A binder at this site had to cover aromatic and aliphatic side chains while accommodating the charged groups and exposed backbone beside them. The surface, built from helices and loops, belonged to a DUF4248 domain-containing protein from Bacteroidaceae, and the binder was a nanobody.

Target: MNLNERSCVAEETGEFRLRIYHKSELARMYFPQSRQKTASQNLSRWIQGCPELWEGLRRMGYEKTRKYYLKPEVELIVKCLGEP

Starting nanobody: QLQLVETGGGLVKPGGSLRLSCVVSGFSVYRAFMAWVRQAPGKELEWVSSIQARYGKIYYEDSVKGRFTISTDNAKNTLYLQMSSLKPEDTAVYYCARGLPGTVEYAYWGQGTQVTVSS

Predicted structure:
């Protein structure tokens, strides 16, 4: 795993980490070749298209207006959708 | 660099077999939700099969059930599609993709490999 992340040209290979994510960050991880707006729309559609995932997030108190997915929400997302 | 490279296509007679491979770099085939999709000339992209290897979940389109087998080799970070009893209707460019079961939305895919099933 490379230790330098921003200022050097470095190849990155690493495992997905379970943590809090900005929704925009996670969306870009799932859809890295899409513009930000499209990535966010697609991730929202994937989440809502999986009833187990959607219902699970709502039970955890998820709201569409939040800017983040919390760690347990991210865990459920990756269980249902696979890691990005 | 994220990359998916499909190989193994070719020309085969009806009833024949081929094995497609997709070598992946930049993410884990084992932990992702992976799919094979295809596009015949002049037709829409069509979902073929998906696998979530970590949880042992495997899905097939009705028309390929019993003929096609999706699998992974985690050590090589590679996705496979074993195709048997091939029909002319299976002629298409086959793509390895990151997707979901029962959906035609895909995050990304490779350049594809041509499969031609002809007399």
């Amino acid at each position: 795993m490379n230790l330098n992340e921003r200022s050097c040209v470095a190849e990155e290979t690493g495992e997905f980490r379970l943590r809090i994510y900005h929704k925009s960050e996670l969306a870009r991880m799932y859809f890295p070749q899409s513009r930000q707006k499209t990535a966010s729309q697609n991730l929202s559609r994937w989440i809502q298209g999986c009833p187990e995932l959607w219902e699970g997030l709502r039970r955890m108190g998820y709201e569409k207006t939040r800017k983040y997915y919390l760690k347990p929400e991210v865990e459920l997302i990756v269980k249902c959708l696979g890691e990005p | 660099q994220l990359q998916l490279v499909e190989t193994g296509g070719g020309l085969v007679k009806p009833g024949g077999s081929l094995r497609l491979s997709c070598v992946v770099s930049g993410f884990s085939v084992y932990r992702a939700f992976m799919a094979w999709v295809r596009q015949a000339p002049g037709k829409e992209l069509e979902w073929v099969s998906s696998i979530q290897a970590r949880y042992g979940k495997i899905y097939y389109e009705d028309s390929v059930k019993g003929r096609f087998t999706i699998s992974t080799d985690n050590a090589k970070n590679t996705l496979y599609l074993q195709m048997s009893s091939l029909k002319p209707e299976d002629t298409a460019v086959y793509y390895c993709a990151r997707g979901l079961p029962g959906t035609v939305e895909y995050a990304y895919w490779g350049q594809g490999t041509q499969v031609t099933v002809s007399s």

All structures and outcomes here were computed predictions, and none was measured. Numbering ran sequentially along each chain, without an antibody scheme. Every mutation was in the nanobody, and each variant was compared with its parent, the best design up to that point. The starting design had no reliably modelled binding mode.

## Position 55

Aspartate in place of Tyr55, in CDR2, was predicted to bind worse. Neither design docked convincingly, so contacts could not explain the difference.

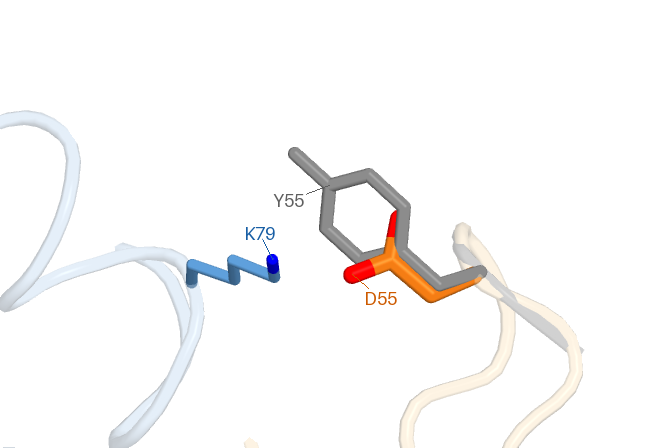
Aspartate (orange) in place of Tyr55 (gray) near target Lys79 (blue), with the old binder superposed on the new pose. These views use one predicted model apiece and draw its polar contacts as dashes; a bond that most other predictions lack is treated as absent in the text.

## Positions 32 and 105

Serine in place of Ala32 in CDR1, with glycine in place of Glu105 in CDR3, was disfavored by the calculation. The placement remained too uncertain to interpret, and the starting design stayed the parent.

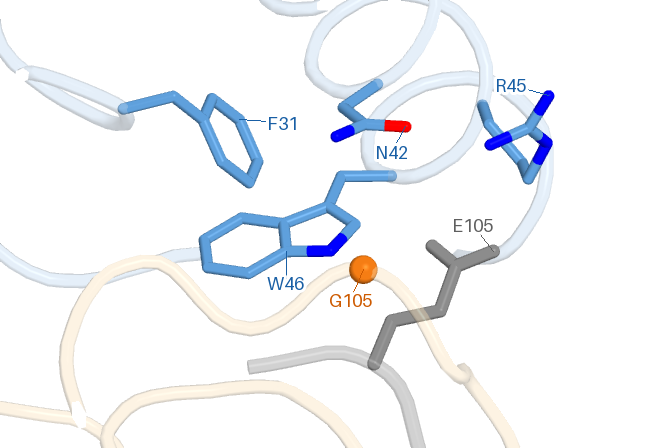
Glycine in place of Glu105, with target Phe31, Asn42, Arg45 and Trp46.

## Positions 100 and 105

Proline in place of Leu100 and glutamine in place of Glu105 improved predicted binding, and both were kept. A defined complex emerged, with Pro100 against target Trp46 and Leu81. Gln105 rested on target Asn42, its backbone hydrogen-bonded to Trp46. Proline may have stiffened CDR3 while covering the hydrophobic patch, but the two contributions were not separated.

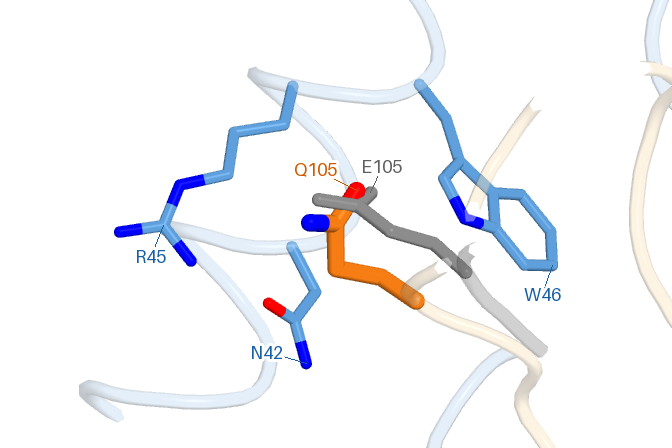
Glutamine in place of Glu105, with target Asn42, Arg45 and Trp46.

## Positions 33 and 106

Leucine in place of Phe33 in CDR1 and threonine in place of Tyr106 in CDR3 left predicted binding about unchanged, and neither was kept. Leucine held target Leu81 but lost Cys80, while threonine hydrogen-bonded to target Trp46, which tyrosine had only grazed. Binder Thr103 and Tyr108 gained contacts as Arg31, Arg98 and Gln105 lost hydrogen bonds, suggesting an even trade.

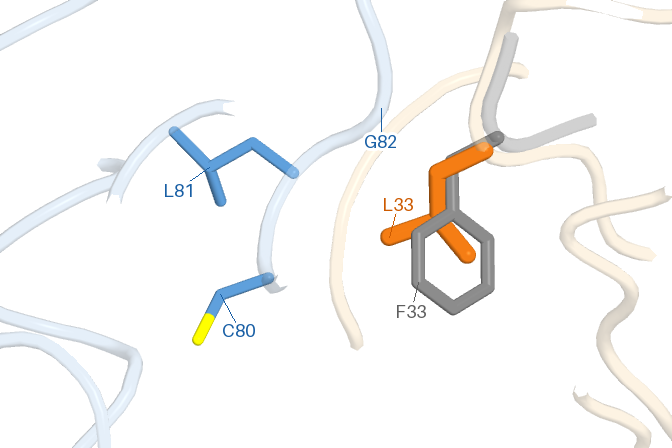
Leucine in place of Phe33, with target Cys80, Leu81 and Gly82.

## Position 52

Leucine in place of Gln52, in CDR2, gave a predicted gain and was carried forward. A hydrogen bond to the backbone of target Lys79 gave way to packing against Gly82. Elsewhere, binder Thr103 reached target Trp46, and binder Arg31 lost a hydrogen bond to target Gly14. The open surface over a glycine may have suited a nonpolar side chain better than an amide.

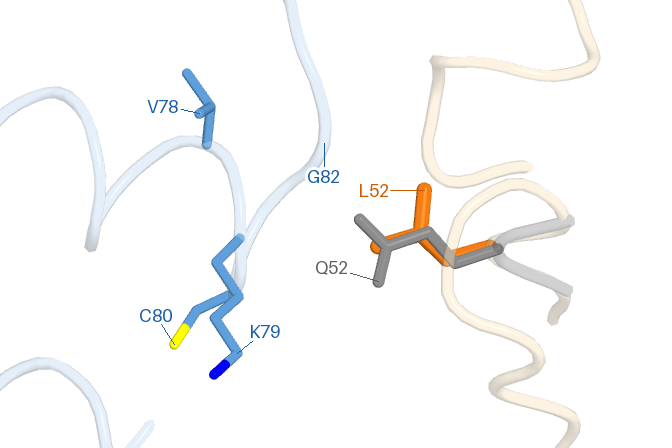
Leucine in place of Gln52, with target Val78, Lys79, Cys80 and Gly82.

## Positions 105 and 106

Glutamate in place of Gln105 and phenylalanine in place of Tyr106 reduced predicted binding. Glutamate formed a salt bridge with target Arg45 but gave up packing against Asn42 and Arg45, while residue 106 stayed peripheral. The ion pair may not have repaid the cost of desolvation, although the missing tyrosine hydroxyl could also have mattered.

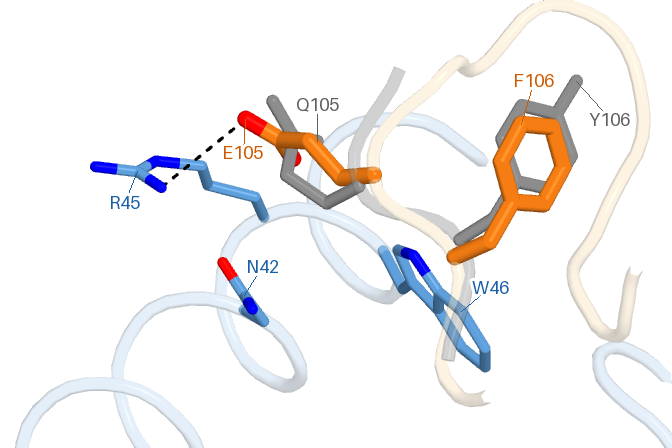
Glutamate in place of Gln105 and phenylalanine in place of Tyr106, with target Asn42, Arg45 and Trp46.

## Position 106

Methionine in place of Tyr106 was favored by the calculation and joined the parent. Like tyrosine, it only brushed target Trp46. Binder Gln105 gained a hydrogen bond to target Asn42 while Thr103 lost its contact with Trp46, so the benefit may have come indirectly, through an adjustment of CDR3.

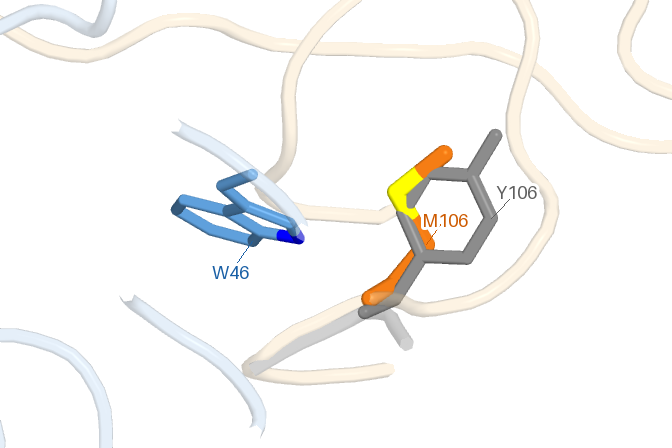
Methionine in place of Tyr106, with target Trp46.

## Positions 33 and 108

Isoleucine in place of Phe33, with phenylalanine in place of Tyr108 in CDR3, was predicted to bind better and became the parent. Isoleucine kept target Leu81 and ceded Cys80 to binder Leu52. Phenylalanine retained target Pro32 and added Gln33. Packing seemed to have improved, but neither mutation could be credited alone.

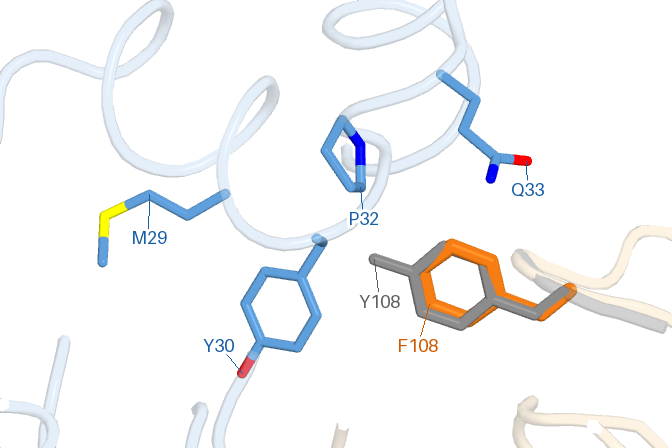
Phenylalanine in place of Tyr108, with target Met29, Tyr30, Pro32 and Gln33.

## Positions 98 and 106

Isoleucine in place of Arg98 and leucine in place of Met106, both in CDR3, caused a large predicted loss. No dependable complex remained. Arg98 had lain against target Pro84 whereas Met106 made little contact, making the arginine's removal the likelier, though unproven, cause.

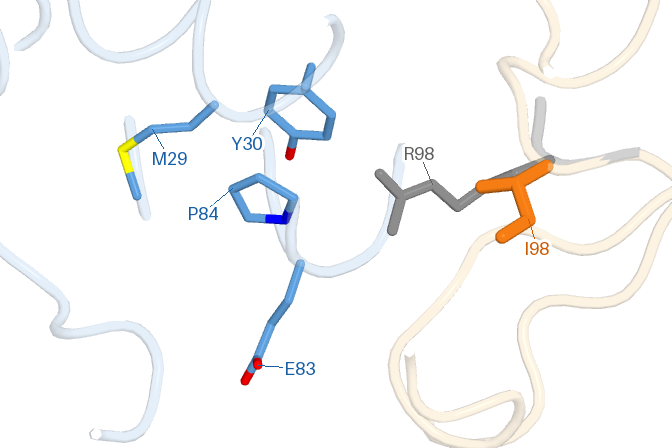
Isoleucine in place of Arg98, superposed on the parent's pose, with target Met29, Tyr30, Glu83 and Pro84.

## Positions 55 and 100

Aspartate in place of Tyr55 and phenylalanine in place of Pro100 were strongly disfavored. Tyr55 had covered target Lys79, Pro100 had fitted against target Trp46 and Leu81, and the variant no longer docked reliably. The aspartate had already been unfavorable alone, and phenylalanine may have been too bulky for proline's niche.

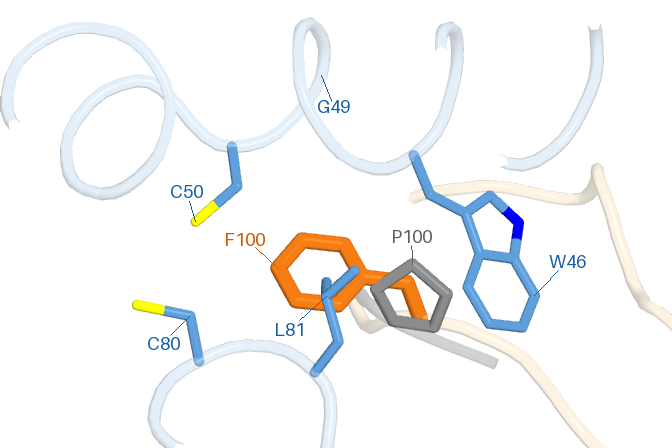
Phenylalanine in place of Pro100, with target Trp46, Gly49, Cys50, Cys80 and Leu81.

## Positions 31 and 98

Asparagine in place of Arg31 in CDR1, with tyrosine in place of Arg98, was predicted to bind far worse. Asparagine preserved the packing and backbone hydrogen bond with target Glu83 but lost the salt bridge. Tyrosine left target Pro84 for Tyr30 and the Glu83 backbone. Those contacts apparently could not replace positive charge near the target's acidic C-terminus.

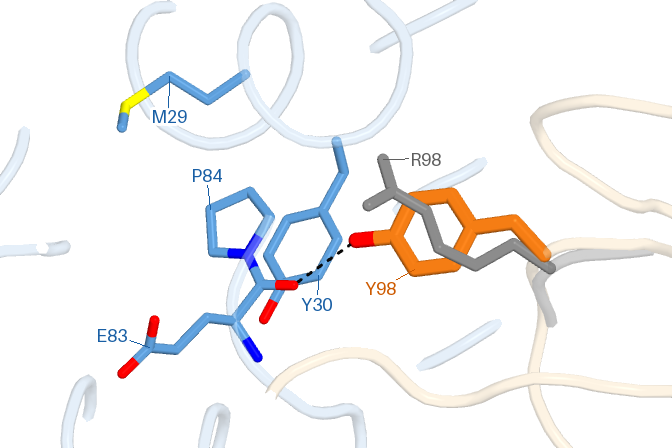
Tyrosine in place of Arg98, with target Met29, Tyr30, Glu83 and Pro84.

## Position 105

Methionine in place of Gln105 was predicted to be harmless but no better, and was not kept. It lost the hydrogen bond to target Asn42, lay along Asn42, Arg45 and Trp46, and preserved the backbone bond to Trp46. Binder Tyr55 also reached target Val78. Broader packing plausibly offset the lost polar contact.

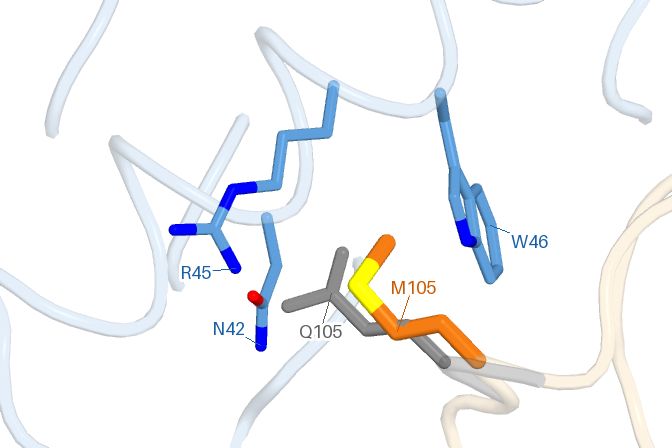
Methionine in place of Gln105, with target Asn42, Arg45 and Trp46.

## Positions 52 and 54

Glutamate in place of Leu52 and asparagine in place of Arg54 sharply reduced predicted binding, leaving no credible pose. In the parent's CDR2, Leu52 had covered target Cys80 and Gly82, and Arg54 had formed a salt bridge with target Glu83. The pair probably spoiled both nonpolar packing and charge complementarity.

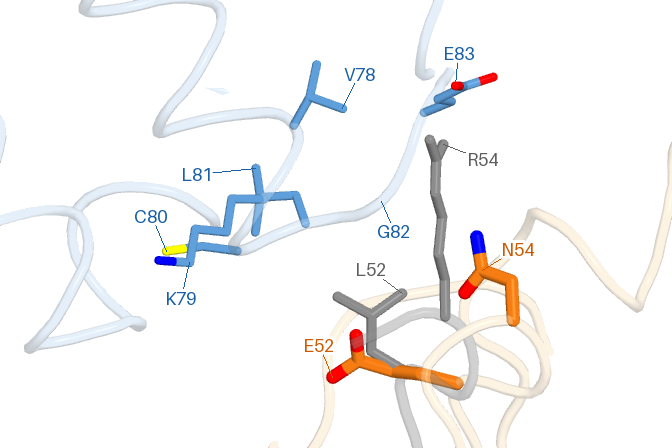
Glutamate in place of Leu52 and asparagine in place of Arg54, with target Val78 through Glu83.

## Position 106 again

Tyrosine in place of Met106 was predicted to be harmful. Both residues made scant contact with the target, but the reversion removed the hydrogen bond from binder Gln105 to target Asn42. This mirrored the earlier exchange and supported an indirect role for methionine.

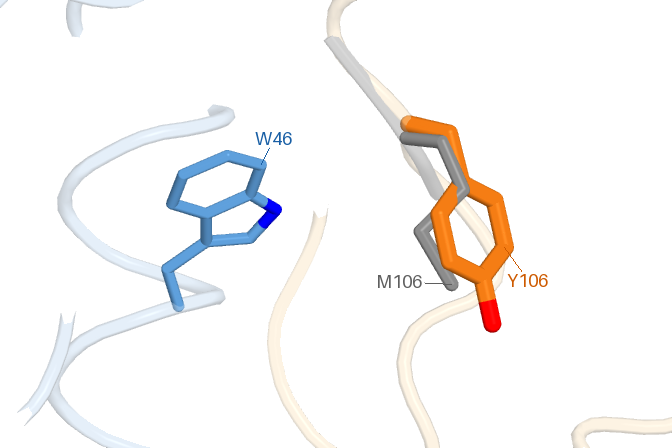
Tyrosine in place of Met106, with target Trp46.

## Positions 55 and 105

With glutamate in place of Tyr55 and tyrosine in place of Gln105, predicted binding was essentially unchanged, and the parent stood. Glutamate still leaned on target Lys79. Tyrosine traded target Asn42 for Arg45, keeping the backbone bond to Trp46, and binder Arg54 added packing against target Glu83. Both positions seemed tolerant, unless opposing effects cancelled.

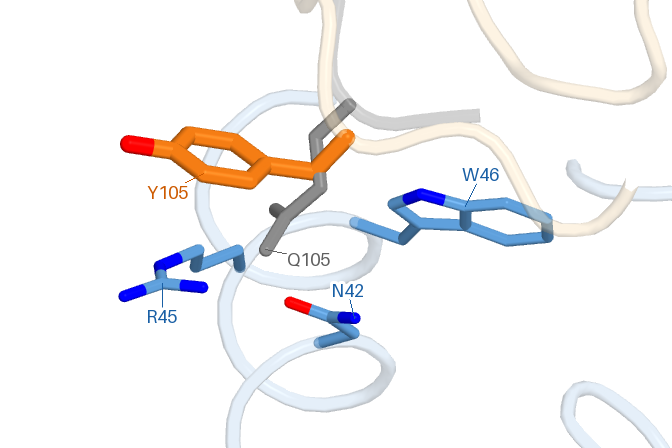
Tyrosine in place of Gln105, with target Asn42, Arg45 and Trp46.

## Positions 54 and 99

Serine in place of Arg54 and tyrosine in place of Gly99 in CDR3 brought a large predicted loss and an undefined binding mode. Serine could not reproduce the salt bridge to target Glu83. Gly99 had only skimmed target Trp46, but may have left no room for a ring.

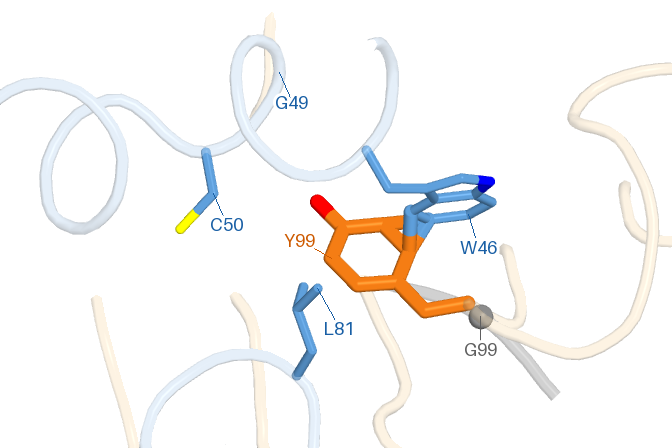
Tyrosine in place of Gly99, with target Trp46, Gly49, Cys50 and Leu81.

## Positions 99 and 100

Tyrosine in place of Gly99 and leucine in place of Pro100 were heavily disfavored, and the nanobody could not be placed with confidence. The compact glycine-proline pair had faced target Trp46, with proline also meeting Leu81. Larger residues with different backbone preferences probably distorted that fit.

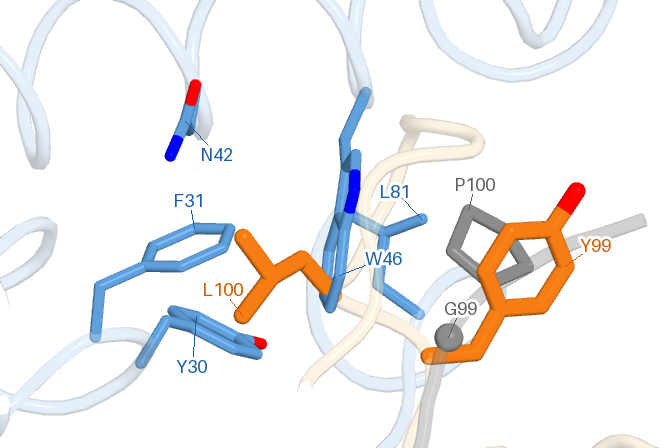
Tyrosine in place of Gly99 and leucine in place of Pro100, superposed on the parent's pose, with target Tyr30, Phe31, Asn42, Trp46 and Leu81.

## Positions 100 and 108

Aspartate in place of Pro100, with tyrosine in place of Phe108, was predicted to bind far worse and lacked a reliable pose. Phe108 had contacted target Pro32 and Gln33, but earlier parents had docked with tyrosine there. Suspicion therefore fell on putting a carboxylate against hydrophobic target Trp46 and Leu81.

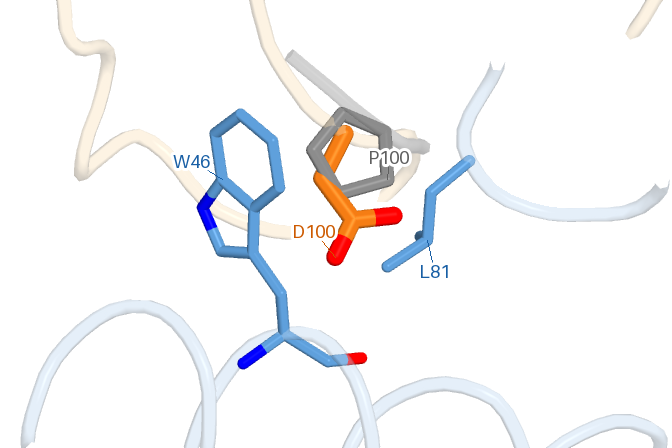
Aspartate in place of Pro100, superposed on the parent's pose, with target Trp46 and Leu81.

## Positions 52 and 98

Threonine in place of Leu52 and valine in place of Arg98 greatly reduced predicted binding. The nanobody shifted: residue 52 lost target Cys80 and Gly82, and residue 98 left target Pro84 and merely grazed Trp46. Binder Lys57 also lost its hydrogen bond to the target Lys79 backbone. The shorter side chains may have lacked the necessary reach.

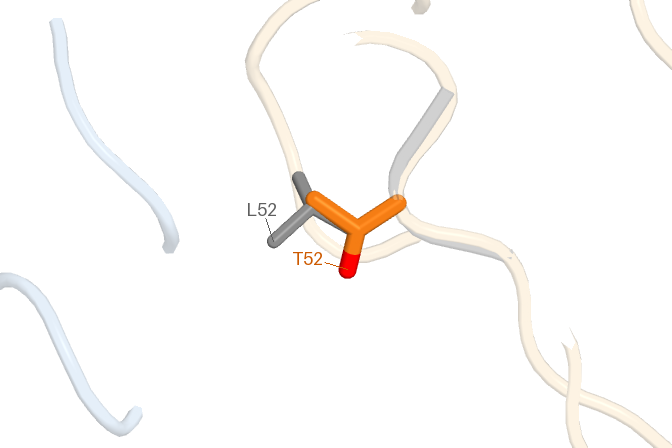
Threonine in place of Leu52, with the old binder superposed on the new pose and no target residue near enough to draw.

## What the predictions favored

The best design was the eighth variant, predicted to bind far better than the start through a confidently modelled interface. Its mutations had introduced Ile33, Leu52, Pro100, Gln105, Met106 and Phe108.

Final nanobody: QLQLVETGGGLVKPGGSLRLSCVVSGFSVYRAIMAWVRQAPGKELEWVSSILARYGKIYYEDSVKGRFTISTDNAKNTLYLQMSSLKPEDTAVYYCARGPPGTVQMAFWGQGTQVTVSS

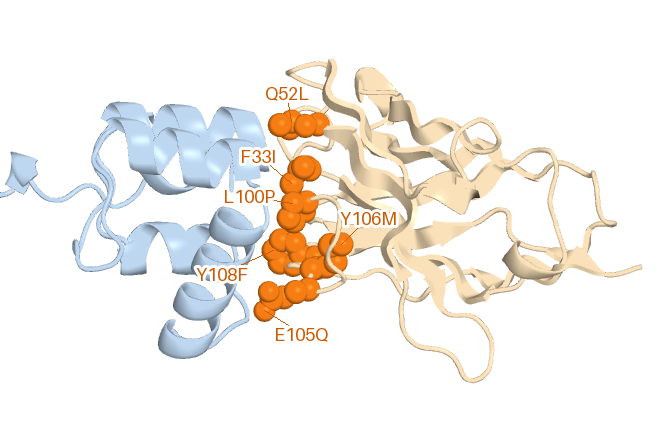
The final complex, with the target pale blue, the binder pale orange and side chains changed from the start as orange spheres.

The predictions favored closely fitting nonpolar residues at the center: binder Pro100 on target Trp46 and Leu81, Ala107 on target Phe31 and Trp46, Ile33 on target Leu81, and Leu52 on target Cys80 and Gly82. Binder Phe108 extended this cover to target Pro32 and Gln33.

Toward the target's C-terminus they favored long, basic side chains, with binder Arg31 and Arg54 pairing with target Glu83, Arg98 lying on target Pro84, and Lys57 bonding to the target Lys79 backbone. Binder position 55 appeared to need enough length to pack against that lysine. Position 105 accepted sizeable neutral residues that kept its backbone bond to target Trp46, and methionine was preferred to tyrosine at 106.

The changes to avoid, inferred mostly from paired mutations, were removing those arginines, adding bulk at binder position 99, replacing Pro100, and putting a polar or acidic residue at 52.